Substitutions in a minibinder against a nucleotidyltransferase domain protein

The target is a polymerase beta nucleotidyltransferase domain-containing protein from Verrucomicrobiota.

Target sequence: MSVEGISELKETAVAYQAAVQFPALNDPRYPVHRVARSLDPYLRVIVERFQPERIILFGSYAYGQPDEHSDFDLLIIRRNIISEKASNMEIAGAFWDVPGQRPSFTILSKTPERIADRLAVKSPFYEEILGKGLEVYVAS

Starting minibinder: MSRIRFLRKDRELYSIEVEPEEPELFTIQKILERLDQEGKLTSDVRVIVEDPDGQTKIYNVVLPQ

Predicted structure:
């Protein structure tokens, strides 16, 4: 094969991977279990596109009393981001690819190093998220 | 980052820098709880929030007991 053979190897490689699953969403101890189908496809988009290290659900759907106006509050721990704001915008932008009516989200992107810094100063906000939040995804 | 300072008279008991997404009143309440557990909380504790632009807010602590 000529130079095109190298290119064709890349183009003909169709990898099948089983869809990422989020079994933590079905834990009845957490209010989110009642609306798991509403959140699941968004978590899949995040994982498949951005390959975060961890996703933690916090706020009312993790340890409060959510209502029809409540956001899904997500802490998304990922590396190699230009900025937290840019990462949040990238992630929110990808949500447009999920069909149907979109729920409301609060998206917080942090690097692992920044999370460690906030925990080292014992930030009450991050201690609550990491102590009481629901870890819906962790990379293997 | 904003800075939240906890003062009694002219002495700083505690200080923490917080990011904009960290809720101010939640943070203040939790740190007041820590100070209370350490025996440092009195009704004359003042809480000063300083934003990065130099603007300040003052909260006076009202103790129920």
């Amino acid at each position: 094969m000529s130079v095109e053979g190298i290119s064709e190897l890349k183009e003909t490689a169709v990898a099948y991977q089983a869809a990422v699953q989020f079994p933590a969403l079905n834990d009845p101890r957490y209010p989110v279990h009642r609306v798991a189908r509403s959140l699941d496809p968004y978590l899949r988009v995040i994982v498949e596109r951005f390959q975060p290290e961890r996703i933690i659900l916090f706020g009312s759907y993790a340890y409060g009393q959510p209502d029809e106006h409540s956001d899904f509050d997500l802490l998304i721990i990922r590396r190699n981001i230009i900025s937290e704001k840019a990462s949040n915008m990238e992630i929110a932008g990808a949500f447009w690819d999920v069909p149907g009516q979109r729920p409301s989200f609060t998206i917080l992107s942090k690097t692992p190093e920044r999370i460690a810094d906030r925990l080292a100063v014992k930030s009450p906000f991050y201690e609550e998220i990491l102590g009481k939040g629901l870890e819906v995804y962790v990379a293997s | 980052m904003s800075r939240i300072r906890f003062l009694r008279k002219d002495r700083e008991l505690y200080s923490i820098e917080v990011e904009p997404e960290e809720p101010e009143l939640f943070t203040i309440q939790k740190i007041l709880e820590r100070l209370d557990q350490e025996g440092k909380l009195t009704s004359d504790v003042r809480v000063i929030v300083e934003d990065p632009d130099g603007q300040t807010k003052i909260y006076n602590v009202v103790l129920p007991q």

All structures and outcomes here come from computation, and none has been measured.

The first step, E19V/T27N in the binder, is predicted to bind more weakly. E19, in a loop, forms salt bridges with target K110 and R114 and a hydrogen bond with Y126, whereas valine only rests against R118. Helix residue N27 keeps threonine's contact with target P124 and adds a hydrogen bond to the F125 backbone. The lost charge pairing probably outweighs the gains, and the starting sequence remains the working design.

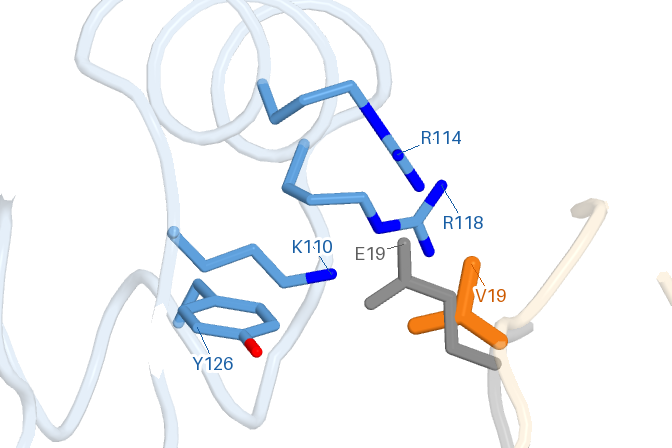
E19V near target K110, R114, R118 and Y126, with the old side chain gray, the new one orange and target residues blue. Only one of the repeated predictions is pictured each time, with dashes for its possible hydrogen bonds; the text goes by what most predictions agree on, which may be fewer bonds.

E21D/P23G/R34I comes out far behind in the prediction, with no reliable placement on the target. Originally, E21 pairs with target K110 and contacts L108 and Y126, P23 lies against F125, and R34 engages E127 and the K122 backbone. Shortening the acid, loosening the loop or removing the positive charge could each be responsible.

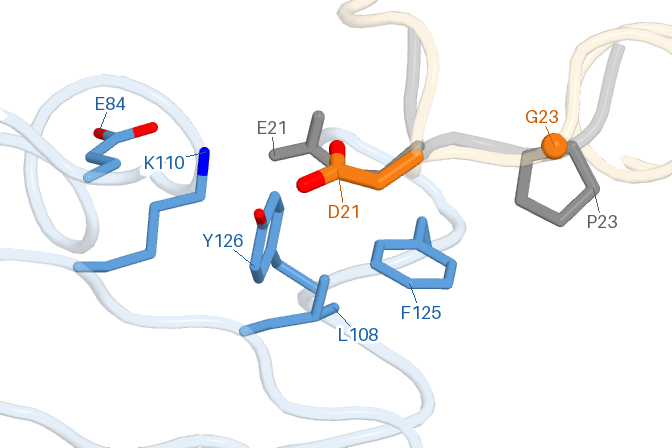
E21D and P23G with target E84, L108, K110, F125 and Y126.

E17L/E22T is predicted to be severely damaging, and its position on the target is uncertain. Strand residue E17 hydrogen-bonds to target R118 through the backbone, which leucine could also do. Loop residue E22 pairs with R118, hydrogen-bonds to S123 and lies against F125 and Y126, so short, neutral threonine is the likelier problem.

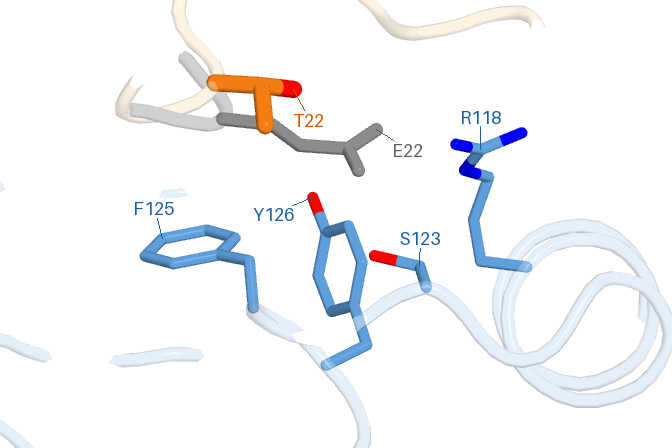
E22T overlaid on the earlier pose, with target R118, S123, F125 and Y126.

With Y14E/S15E/V18I, the modelled interaction gets much weaker and no dependable complex emerges. On this strand, Y14 grazes target V121, V18 grazes R118, and S15 has no lasting partner. Such light contacts do not explain the result.

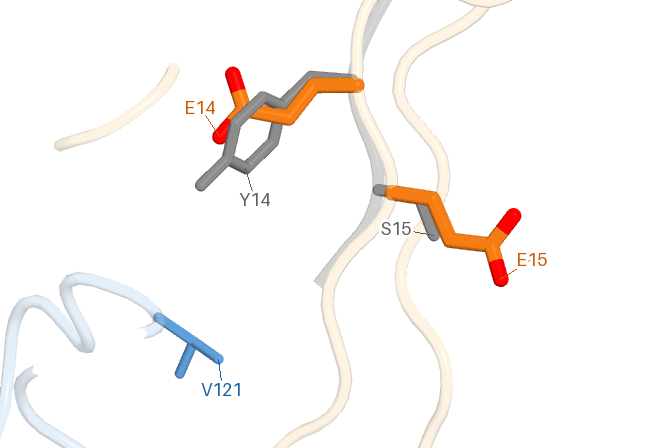
Y14E and S15E overlaid on the earlier pose, with target V121.

E21D/E22H is predicted to bind far more weakly, without a trustworthy pose. Aspartate may fall short of target K110, and histidine cannot replace the negative charge facing R118.

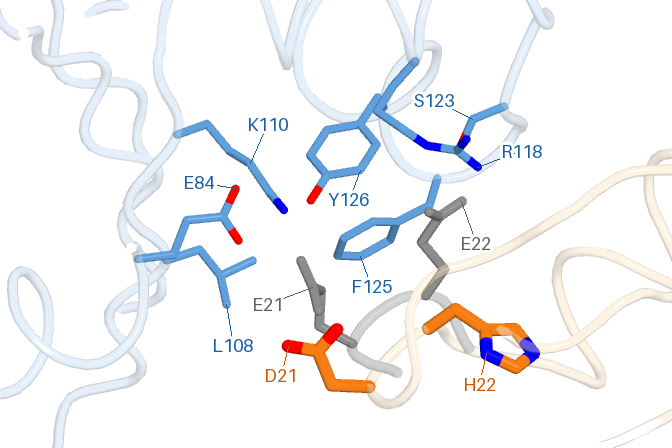
E21D and E22H overlaid on the earlier pose, with target K110, R118, S123 and Y126.

E17L/V18A falls far behind in the prediction and cannot be placed reliably. The original residues offer only a backbone hydrogen bond and a glancing contact to target R118. The substitutions might disturb the strand, but the contacts leave the cause open.

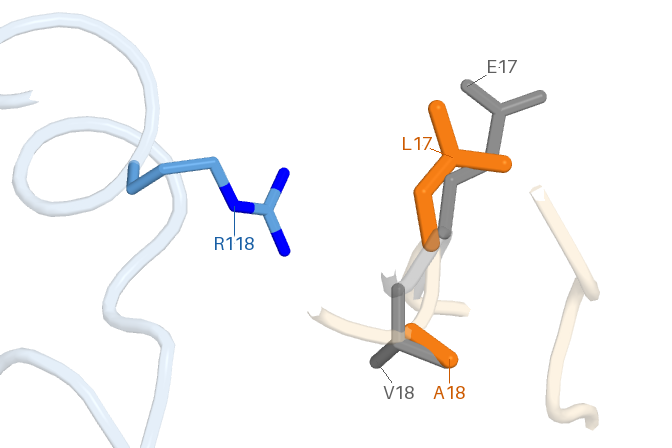
E17L and V18A overlaid on the earlier pose, with target R118.

For E22R/K30F, predicted binding is much weaker and the pose unresolved. Arginine puts a positive charge where E22 paired with target R118, which suggests repulsion. Phenylalanine also replaces the flexible helix lysine that lies against target P124.

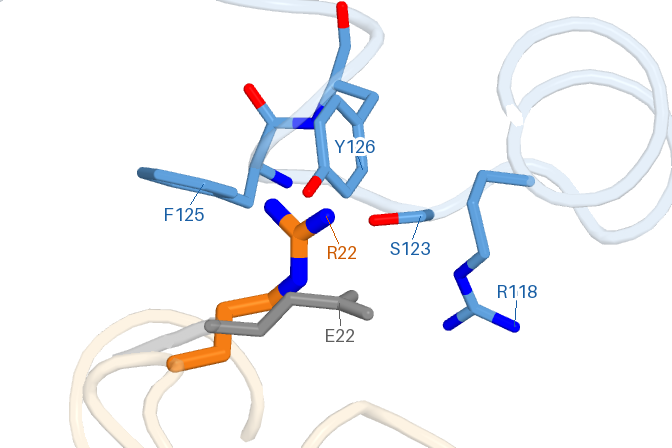
E22R overlaid on the earlier pose, with target R118, S123, F125 and Y126.

Y14F/R34P is predicted to be damaging. F14 loses the light touch on target V121, and P34 retains neither of arginine's links to K122 and E127. Binder I31 also leaves P124, and E19 loses its hydrogen bond to Y126. Proline may distort the helix as well as removing its charge.

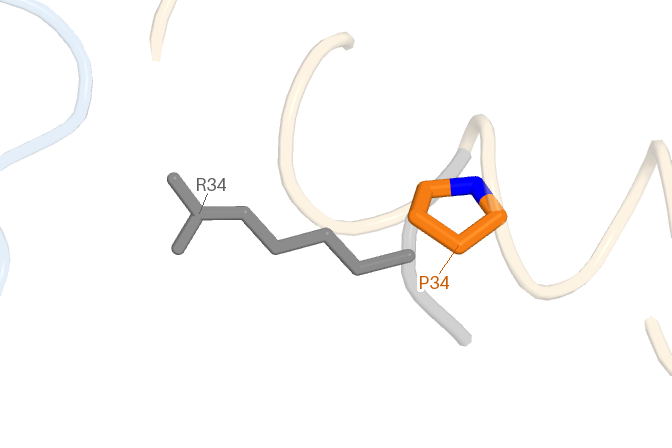
R34P with the old binder overlaid on the new pose, and no target residue near enough to draw.

E17S/E19D/E22A makes the modelled interaction far weaker, leaving no credible pose. Alanine cannot reproduce E22's polar bonds to target R118 and S123, and the shorter D19 may struggle to span K110 and R114. The contribution of S17 cannot be separated.

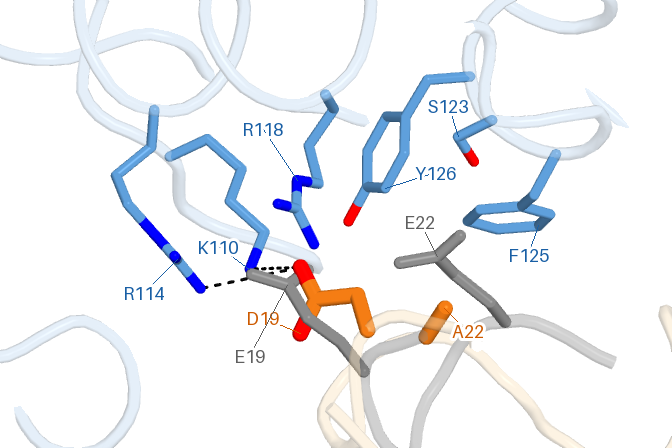
E19D and E22A with target K110, R114, R118, S123, F125 and Y126.

E17K/P23L/R34K is predicted to be highly damaging, with the binder's placement unclear. K17 introduces positive charge near target R118, and L23 removes the rigid ring lying against F125. K34 keeps its charge but lacks arginine's broad guanidinium group, which may be needed to engage both K122 and E127.

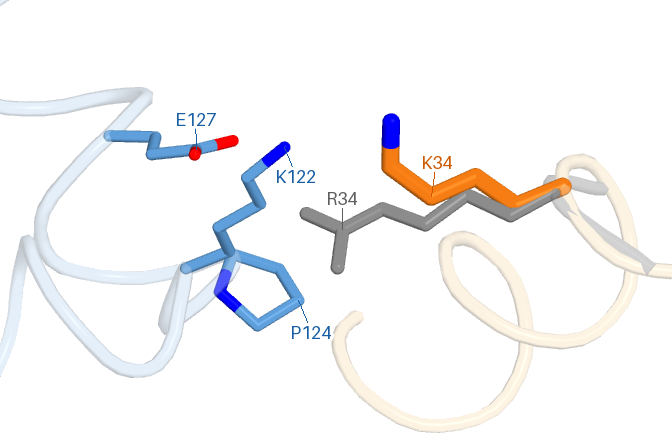
R34K overlaid on the earlier pose, with target K122, P124 and E127.

E22D/R34K also lands far behind in the prediction, without a settled pose. The charges that faced target R118 and E127 are preserved, but both side chains are shorter. Reach or shape therefore seems to matter at one or both positions.

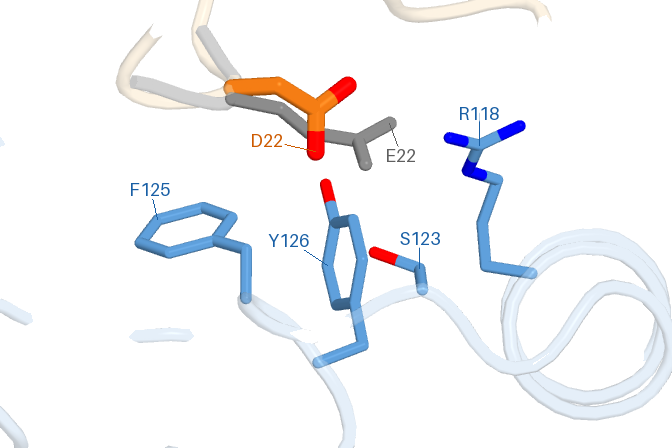
E22D with target R118, S123, F125 and Y126.

F26Y/L63I is predicted to bind more tightly and becomes the working design. Helix residue F26 lies against target P124, F125 and E128, while tyrosine keeps P124, gives up F125 and hydrogen-bonds to E128. Elsewhere, binder Y14 gains a hydrogen bond to the V121 backbone and R34 settles against K122. Loop position 63 has no lasting target contact, and neither substitution can be credited alone.

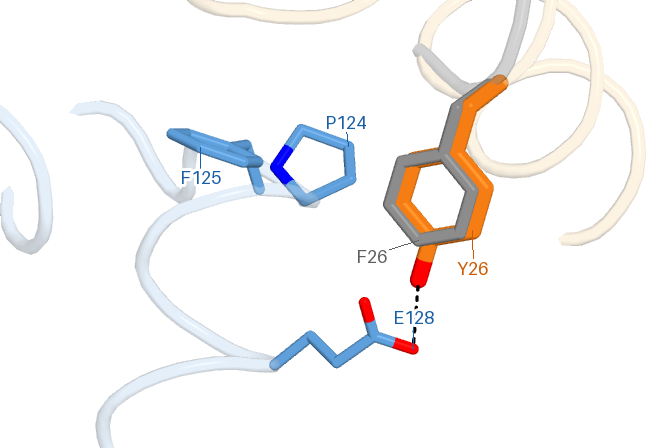
F26Y with target P124, F125 and E128.

K9G/V18I/E50T comes out ahead in the prediction and is carried forward. Loop position 9 and strand position 50 stay clear of the target, and I18 brushes R118 as valine did. Binder E21 no longer sits close to the like-charged E84, but E19 loses its hydrogen bond to Y126, so the contacts offer no clear explanation. V18I is evidently acceptable here, which casts suspicion on Y14E/S15E in the earlier step.

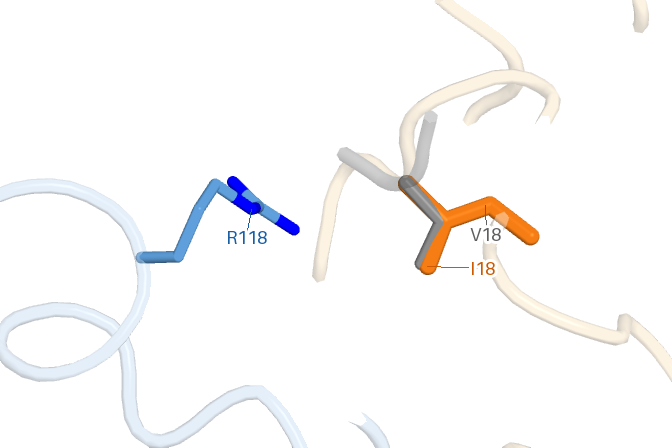
V18I with target R118.

With Y26F/T56Q, the modelled interaction gets stronger, and this becomes the working design. F26 trades the hydrogen bond to target E128 for renewed packing against F125 and E128. Strand position 56 makes no lasting target contact. Since predicted gains accompany both directions of the swap at 26, the tyrosine hydroxyl appears dispensable.

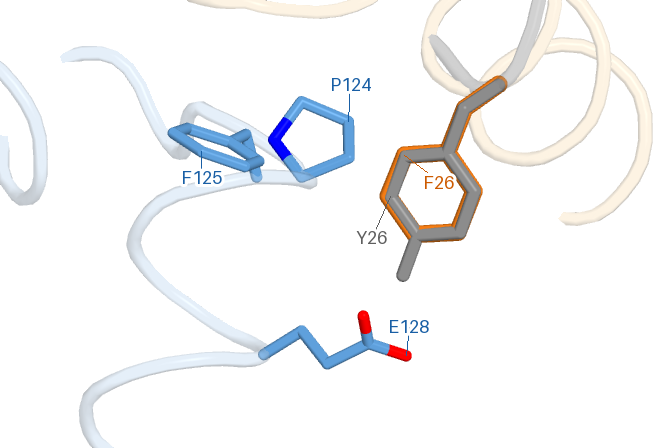
Y26F with target P124, F125 and E128.

R34W/T42S is predicted to bind much more weakly. Tryptophan keeps none of arginine's contacts with target K122 and E127, while loop position 42 has no steady partner either way. Losing arginine is the likely cause.

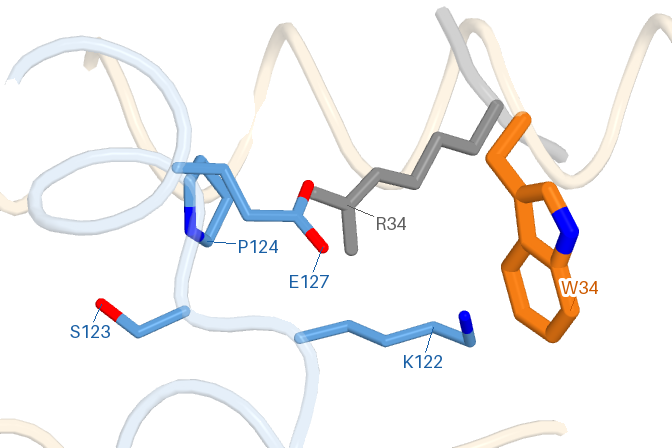
R34W with target K122, S123, P124 and E127.

E21R/E22L drops far behind in the prediction and finds no convincing pose. R21 brings positive charge toward target K110, and L22 cannot pair with R118. The loop probably no longer complements this basic surface.

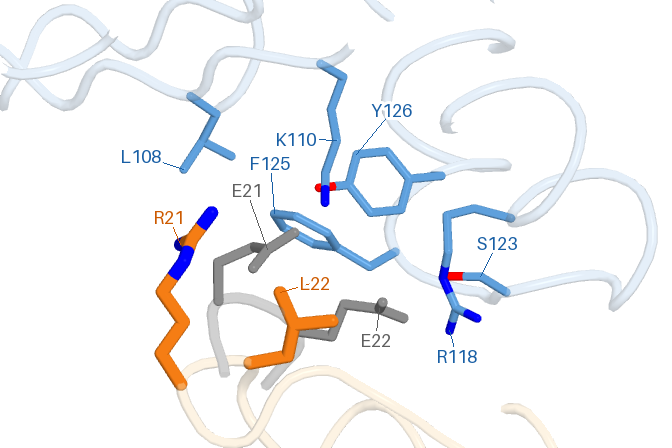
E21R and E22L overlaid on the earlier pose, with target L108, K110, R118 and Y126.

E21P/P23A greatly weakens the modelled interaction. P21 touches target L108 and F125 but loses the salt bridge to K110 and the hydrogen bond to Y126, while A23 loses contact with F125. Nonpolar contact at 21 apparently cannot make up for these losses.

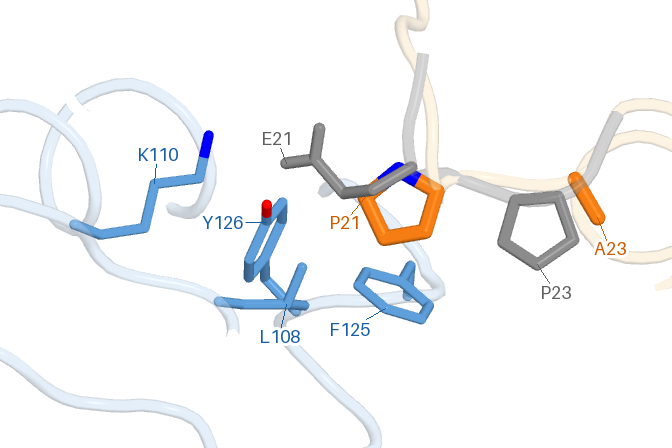
E21P and P23A with target L108, K110, F125 and Y126.

E17H/T27F is predicted to be strongly damaging. H17 keeps the backbone hydrogen bond to target R118, and F27 adds S123 to threonine's contact with P124. Binder I16 and E19 also gain packing against V121 and R118, respectively. The contacts do not account for the decline, and more contact need not mean a better fit.

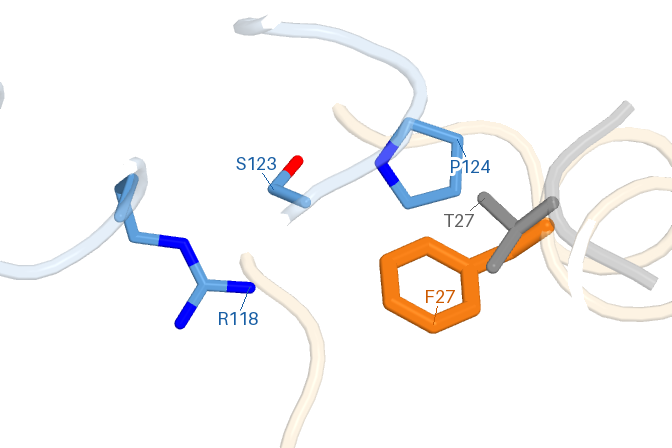
T27F with target R118, S123 and P124.

The best design overall is the one reached with Y26F/T56Q, which differs from the start by K9G/V18I/E50T/T56Q/L63I. It has a confidently modelled interface and is predicted to bind far more tightly than the start, although none of these substitutions makes a substantial target contact.

Final sequence: MSRIRFLRGDRELYSIEIEPEEPELFTIQKILERLDQEGKLTSDVRVIVTDPDGQQKIYNVVIPQ

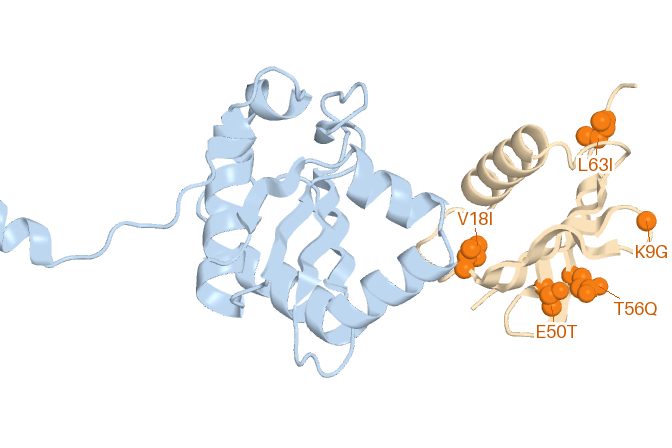
The final complex, with the target pale blue, the binder pale orange and side chains that differ from the start as orange spheres.

The predictions favor an acidic binder loop, with E19 facing target K110 and R114, E21 facing K110 and Y126, and E22 facing R118 and S123. They also favor P23 against target F125, and a helix covering P124 with an aromatic ring at 26 alongside T27, K30 and I31. Arginine at 34 secures target K122 and E127, while the binder strand contributes hydrogen bonds from Y14 to the V121 backbone and from E17, through the backbone, to R118.

Because substitutions always come in groups, the warnings for single positions are inferences. The predictions argue against shortening, neutralizing or reversing the loop glutamates, and against replacing E17, P23 or R34, even with lysine at 34. They favor keeping these interface residues and making changes around them.